# Designing a minibinder against a phage ABA sandwich domain-containing protein

The target is a phage ABA sandwich domain-containing protein from Desulfovibrionaceae.

Target sequence: MPDAKIEKVEKQLQQVFGDEMPANPTKDISAALQLAECLEAKGFSFAMKDCCPKSLDDSLWRAVFSKDETKFMAEDAQSAVAICVAAVDALSSE

Starting binder sequence: QRKLSREEKLELFDERIRELEKERGAKIPPKQFRKLEEKFLILLARGLDPEELRDFSIRFAKDSGFSPEDIIEAFYFAWFRGQ

Backbone model:
């Protein structure tokens, strides 16, 4: 099953946010950015990088949440997944 | 003056890109259009870096029949109309 990472991340996000979780945050970049805003409200800084800026057909995105000199980073071809994985890692450290 | 949501700004961006397609006689493939939309939304959330935007726009123009200025203008159109 290629989606075990995504299912785990979504379950972890559901546990933290409950009914306040945006719909489909691993599939919808707007929903993932809403989660990033929630982490910013908790004191994290959010950064995002296009790791394939010279390609229109290839994508690799790096999402970083930072707090208290600690960084939580994830990379994924799907920008929404990168954000969600980094967010779970950041929230799990608290 | 009401601020536009990210979704409303994306609608303005999409509208401007579709107008440019008509003006230039170009059609952006759906996968490339999705990357363009993702780039727009991410820059809105993170803040607009003019150098990053220009580098992306130069690359996008090579494959789309647009000029880099067309892409940059669409970004700024949606950004400023939404302020």
């Amino acid at each position: 099953m290629p989606d075990a990472k995504i299912e785990k991340v979504e379950k972890q996000l559901q546990q933290v946010f409950g009914d306040e979780m945006p719909a489909n945050p691993t599939k919808d970049i707007s929903a993932a950015l809403q989660l990033a805003e929630c982490l910013e409200a908790k004191g994290f800084s959010f950064a995002m990088k296009d790791c394939c800026p010279k390609s229109l057909d290839d994508s690799l995105w790096r999402a970083v949440f930072s707090k208290d000199e600690t960084k939580f980073m994830a990379e994924d071809a799907q920008s929404a997944v990168a954000i969600c994985v980094a967010a779970v890692d950041a929230l799990s450290s608290e | 003056q009401r601020k536009l949501s990210r979704e409303e700004k994306l609608e303005l961006f999409d509208e401007r890109i579709r107008e440019l397609e008509k003006e230039r006689g170009a059609k952006i493939p759906p996968k490339q259009f999705r990357k363009l939309e993702e780039k727009f939304l991410i820059l809105l959330a993170r803040g607009l870096d003019p150098e990053e935007l220009r580098d992306f726009s130069i690359r996008f123009a090579k494959d789309s029949g647009f000029s880099p200025e067309d892409i940059i203008e669409a970004f700024y159109f949606a950004w400023f109309r939404g302020q």

Every structure and binding outcome here is a computed prediction, untested by experiment.

## Mutant 1

With p.Lys35Glu/p.Glu38Asp installed, the binder is predicted to be inferior to the starting sequence. Both mutations lie in helix 2, one reversing a charge and the other shortening an acidic side chain. Neither sequence docks convincingly, so contacts cannot explain the difference.

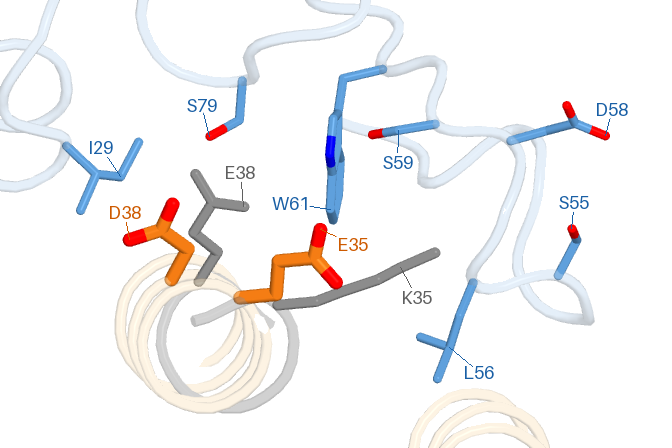
The p.Lys35Glu/p.Glu38Asp sites near target Leu56, Trp61 and Ser79, with old side chains gray, new ones orange and target residues blue. Each close-up shows one of several predicted models, with close polar atoms joined by dashes; only those that persist from model to model count as bonds in the text.

## Mutant 2

Versus the parent sequence, the p.Arg6Ser/p.Asp63Glu variant is predicted to bind about equally well. In its model, Ser6 in helix 1 makes no lasting contact. The binder's loop residue Glu63 rests against target Leu56 but also approaches target Asp57, where repulsion may offset any benefit.

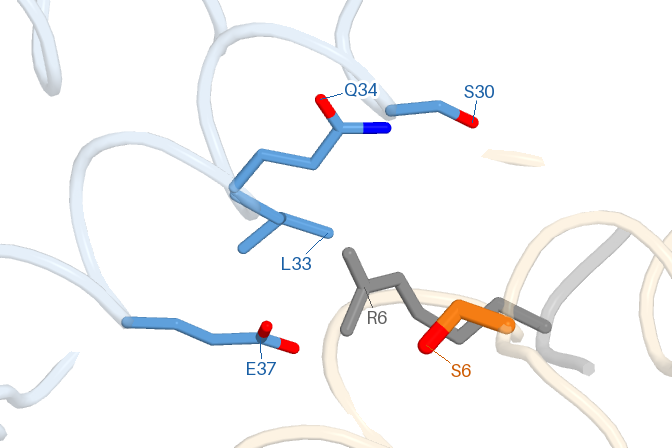
The p.Arg6Ser site with target Ser30, Leu33, Gln34 and Glu37.

## Mutant 3

The bottom line on p.Glu7His/p.Phe60Asn is poorer predicted binding. Helix 1 loses a negative charge and helix 3 an aromatic ring, but with no reliable placement before or after, the cause stays open.

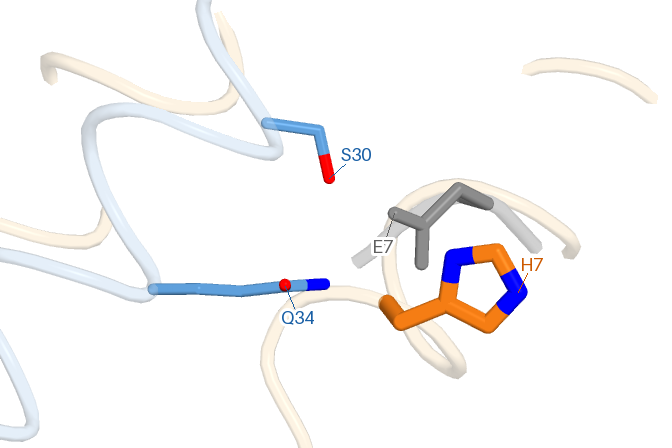
The p.Glu7His site with target Ser30 and Gln34.

## Mutant 4

In terms of binding the target, p.Arg59Pro is expected to make the binder superior to the parent sequence. The binder now docks in a defined way, with Pro59 in helix 3 against target Lys54. Proline seldom suits a helix, so the gain may come from removing a long, positive side chain beside that lysine. This becomes the parent sequence.

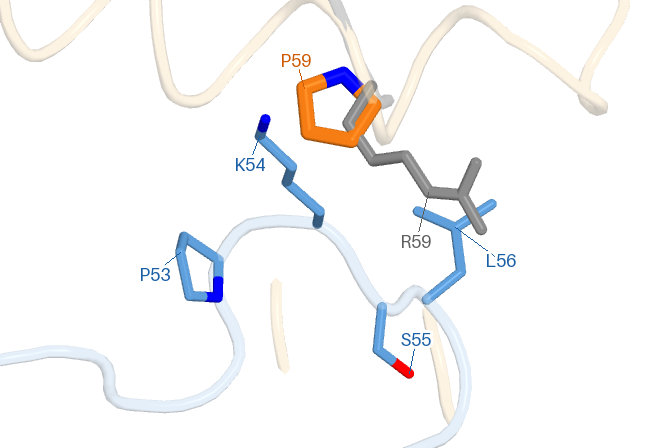
The p.Arg59Pro site with target Pro53, Lys54, Ser55 and Leu56.

## Mutant 5

What p.Glu7Gln/p.Phe56Ile does to predicted binding is leave it much as it is. Binder residue 7 loses a faint contact with target Ser30, while Ile56 in helix 3 grazes target Asp50, as the phenylalanine did, and also Pro53. Contacts shift along helix 2, where Lys35 trades the backbone of target Ser55 for that of Leu56, with no net benefit.

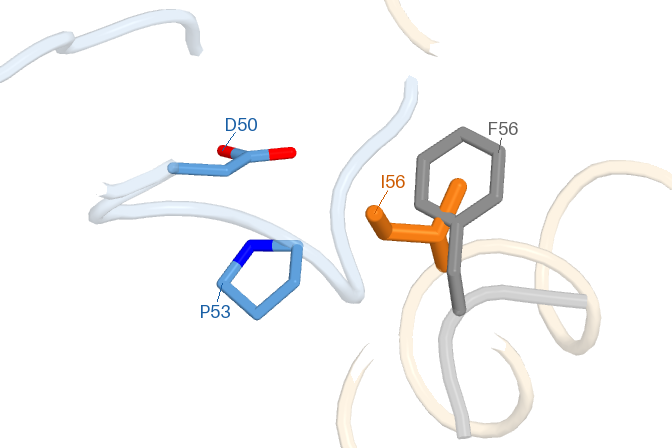
The p.Phe56Ile site with target Asp50 and Pro53.

## Mutant 6

With p.Lys39Tyr/p.Pro59Tyr installed, the model gives an inferior binder. Tyr59 lies against target Pro53 and Lys54 and hydrogen-bonds to the latter's backbone, which looks attractive. In helix 2, however, Lys39 sat lightly against target Asp50 and Trp61, and Tyr39 only brushes the tryptophan. Losing a positive charge near the aspartate could be the cost, though the two effects cannot be separated.

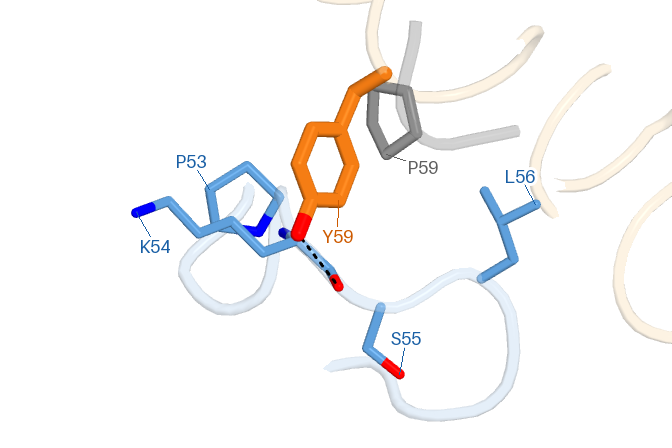
The p.Pro59Tyr site with target Pro53, Lys54, Ser55 and Leu56.

## Mutant 7

Versus the parent sequence, the p.Lys39Phe variant is predicted to be the weaker binder. It no longer docks reliably, although the lysine only skimmed target Asp50 and Trp61. Both aromatic replacements have now accompanied a decline, suggesting that this site prefers a flexible, positive side chain.

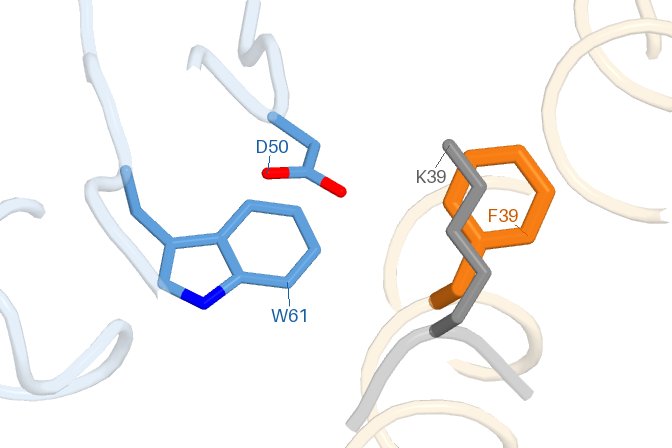
The p.Lys39Phe site with target Asp50 and Trp61.

## Mutant 8

For p.Lys35Trp/p.Ala45Ile, the bottom line is far poorer predicted binding, with no trustworthy placement. In the parent sequence, Lys35 forms a salt bridge with target Asp50 and hydrogen-bonds to the backbone of Cys52, Ser55 and Asp58, an arrangement tryptophan cannot reproduce. Ala45, further along helix 2, sits against target Leu33, where isoleucine may be too bulky. Either mutation could contribute.

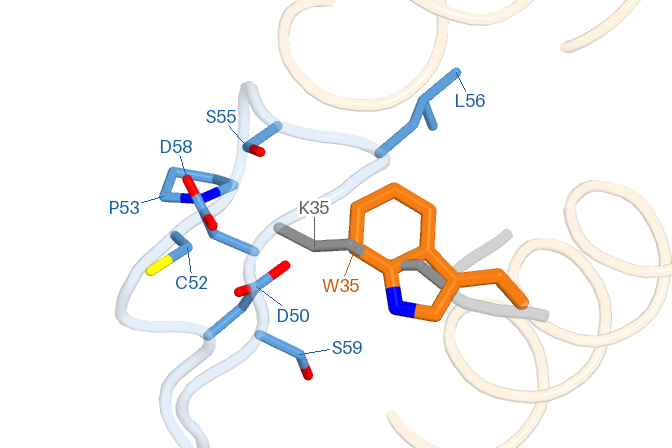
The p.Lys35Trp site with target Asp50, Cys52, Ser55 and Asp58.

## Mutant 9

As far as predicted binding goes, p.Gln32Trp leaves the binder on par with the parent sequence. Gln32 in helix 2 leans on target Leu56 and hydrogen-bonds to Asp57. Tryptophan keeps the leucine contact but loses the hydrogen bond, plausibly an even trade of polar bonding for nonpolar surface.

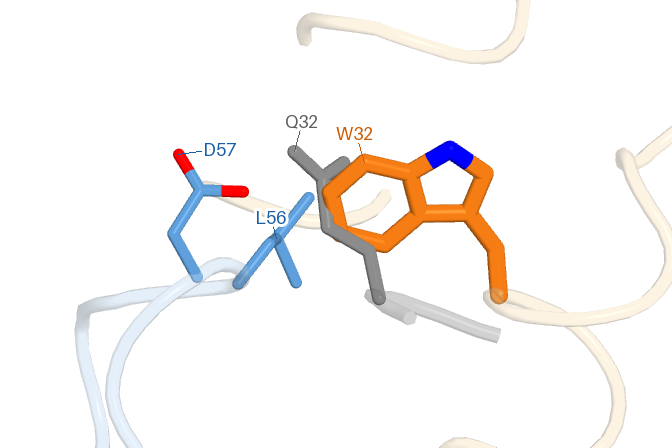
The p.Gln32Trp site with target Leu56 and Asp57.

## Mutant 10

The predicted effect of p.Lys35Tyr is to weaken binding, and the docking becomes uncertain. This isolates binder position 35. A neutral hydroxyl on a rigid ring is apparently no substitute for an ammonium group that can pair with target Asp50 while donating hydrogen bonds to the surrounding backbone.

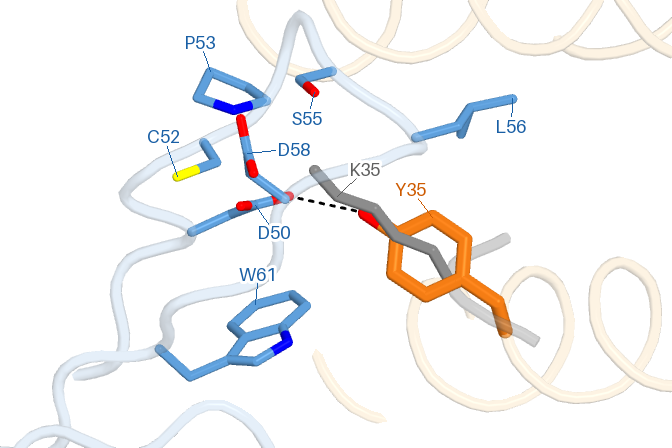
The p.Lys35Tyr site with target Asp50, Cys52, Ser55 and Asp58.

## Mutant 11

With p.Lys35Leu installed, the binder is expected to prove inferior. Leu35 merely grazes target Leu56, the lysine's salt bridge and hydrogen bonds are gone, and a new contact between binder Glu38 and target Ile29 does not compensate. Since a smaller side chain also fares worse, the missing charge and hydrogen bonding seem a better explanation than bulk alone.

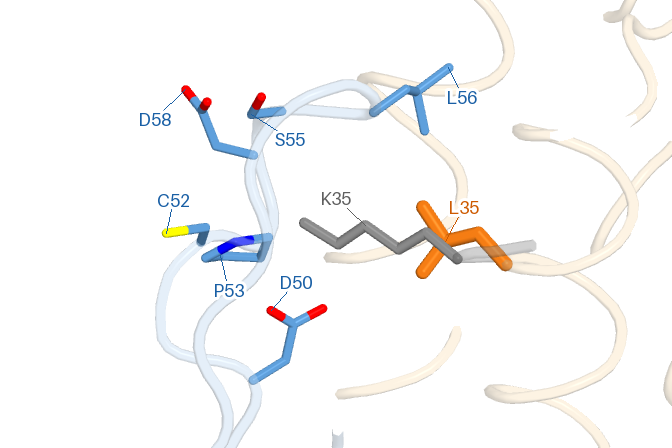
The p.Lys35Leu site with target Asp50, Cys52, Ser55 and Leu56.

## Mutant 12

Against the parent sequence, the p.Lys31Arg variant is modelled as an equally good binder. Lys31 in helix 2 lies along target Asp57 and hydrogen-bonds to its backbone, whereas arginine finds no lasting partner. That contact seems dispensable, at least while the positive charge remains.

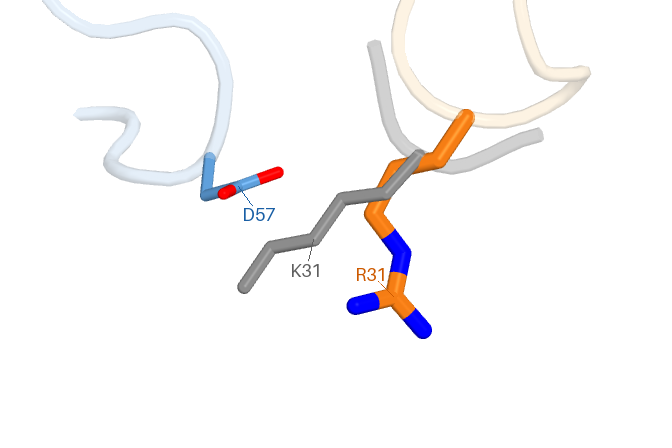
The p.Lys31Arg site with target Asp57.

## Mutant 13

The bottom line on p.Arg6Asn/p.Glu7Asp is essentially unchanged predicted binding. Helix 1 gives up the salt bridge from Arg6 to target Glu37, but Asp7 hydrogen-bonds to target Ser30, which the glutamate only brushed. The changes may cancel, or both contacts may matter little.

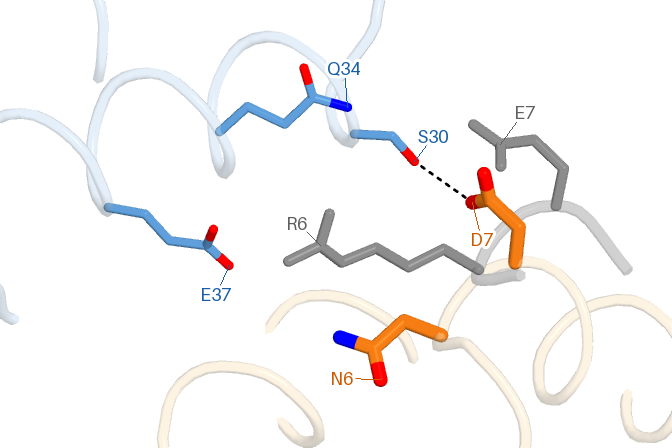
The p.Arg6Asn/p.Glu7Asp sites with target Ser30, Gln34 and Glu37.

## Mutant 14

In terms of predicted binding, p.Lys31Arg/p.Glu38Lys makes the binder far inferior to the parent sequence, and it no longer docks convincingly. Arg31 was tolerated alone, which points to position 38 in helix 2. Glu38 hydrogen-bonds to target Ser79, and lysine both removes that acceptor and adds a positive charge a turn from the binder's own Lys35.

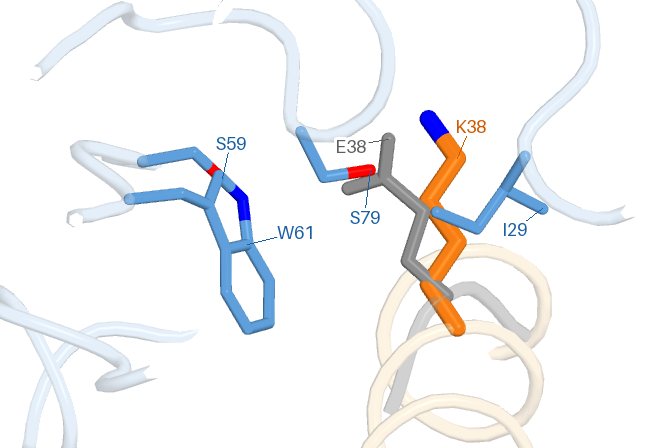
The p.Glu38Lys site with target Ile29, Ser59, Trp61 and Ser79.

## Mutant 15

What p.Arg46Ile/p.Pro59Leu does to predicted binding is strengthen it greatly. Arg46 in helix 2 touched target Met48, and isoleucine covers both Met48 and Phe46, a nonpolar strand surface that suits an uncharged side chain. Leu59 extends the proline's contact with target Lys54 to Ser55 and Leu56, and should sit more comfortably in a helix. Binder Lys35 loses its hydrogen bond to target Ser55 but gains contact with Leu56. Neither mutation is tested alone, so the credit stays with the pair, and both enter the parent sequence.

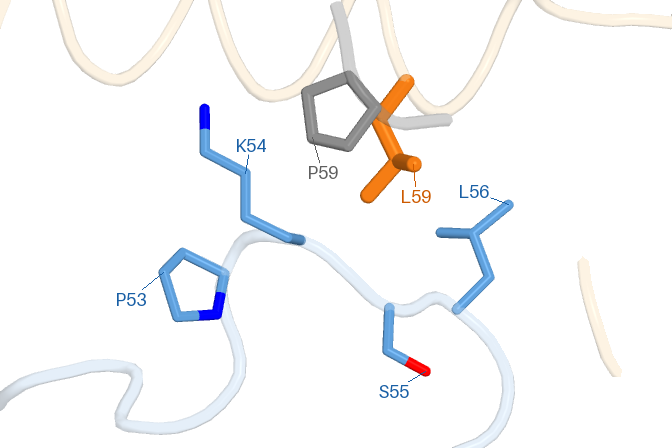
The p.Pro59Leu site with target Pro53, Lys54, Ser55 and Leu56.

## Mutant 16

With p.Ile42Val/p.Phe60Met installed, the prediction is an inferior binder. Val42 in helix 2 still meets target Ile29, Met48 and Trp61, and Met60 in helix 3 still meets target Leu56. The unchanged partners do not explain the decline, though smaller side chains may fill these sites less snugly.

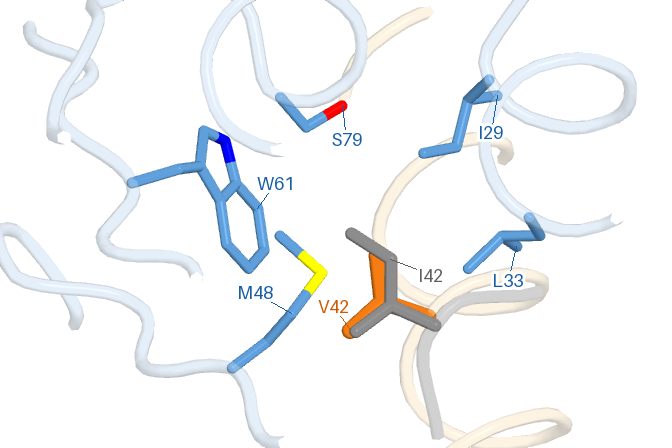
The p.Ile42Val site with target Ile29, Leu33, Met48 and Trp61.

## Mutant 17

Versus the parent sequence, the p.Gln32Trp/p.Leu53Val variant is predicted to be the stronger binder. Gln32 has no lasting contact in this background, whereas Trp32 lies against target Leu56 and hydrogen-bonds to Asp57. Binder Lys31 gains a salt bridge to that aspartate, and binder Phe56 picks up target Leu56 as Lys35 lets go of it.

Residue 53 in helix 3 makes no steady target contact as leucine or valine. Since Trp32 alone was neutral earlier, the gain may depend on the new background or on an indirect effect of Val53. Both mutations are kept.

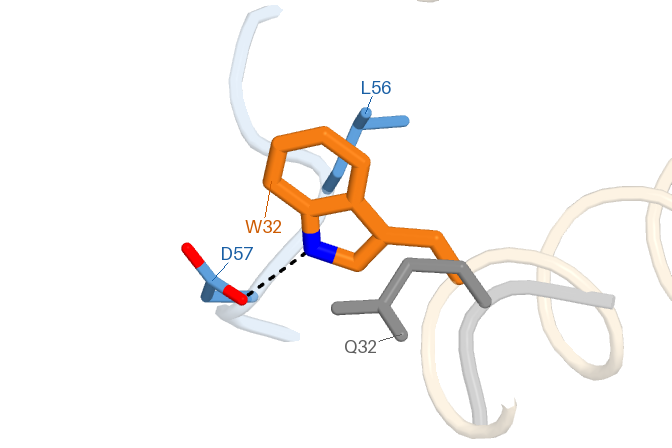
The p.Gln32Trp site with target Leu56 and Asp57.

## What this target wants from a binder

The best design is mutant 17, which differs from the start by p.Gln32Trp/p.Arg46Ile/p.Leu53Val/p.Arg59Leu. It has a confidently modelled interface and far better predicted binding.

Final binder sequence: QRKLSREEKLELFDERIRELEKERGAKIPPKWFRKLEEKFLILLAIGLDPEEVRDFSILFAKDSGFSPEDIIEAFYFAWFRGQ

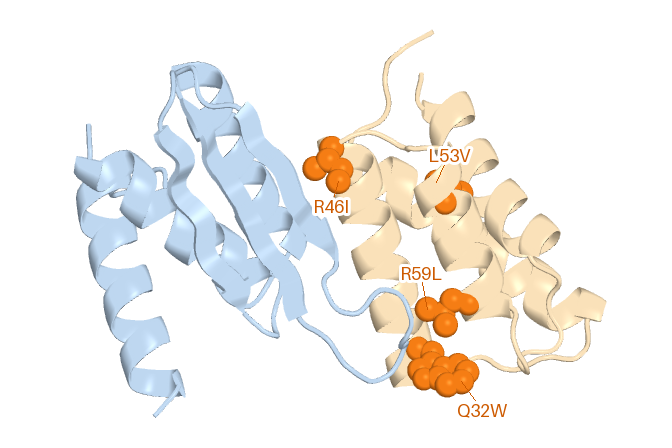
The final complex, with the target pale blue, the binder pale orange and side chains that differ from the start as orange spheres.

The predictions favor nonpolar cover over two target surfaces. Binder Ile42, Ala45 and Ile46 in helix 2 meet the patch formed by target Ile29, Leu33, Phe46, Met48 and Trp61. Binder Trp32, Phe56, Leu59 and Phe60 gather around target Leu56 in the neighboring loop.

They also favor specific polar partners. Binder Glu38 hydrogen-bonds to target Trp61 and Ser79, and binder Lys39 pairs with target Asp50. Lysine remains the preferred residue at binder position 35, where every replacement accompanied poorer predicted binding, although it is not among the final model's steady contacts. The salt bridges from binder Arg6 to target Glu37 and from binder Lys31 to target Asp57 look more negotiable.

The predictions argue against aromatic or aliphatic replacements for binder Lys35, an aromatic ring at 39, a positive charge at 38 or 59, and shrinking 42 and 60 together.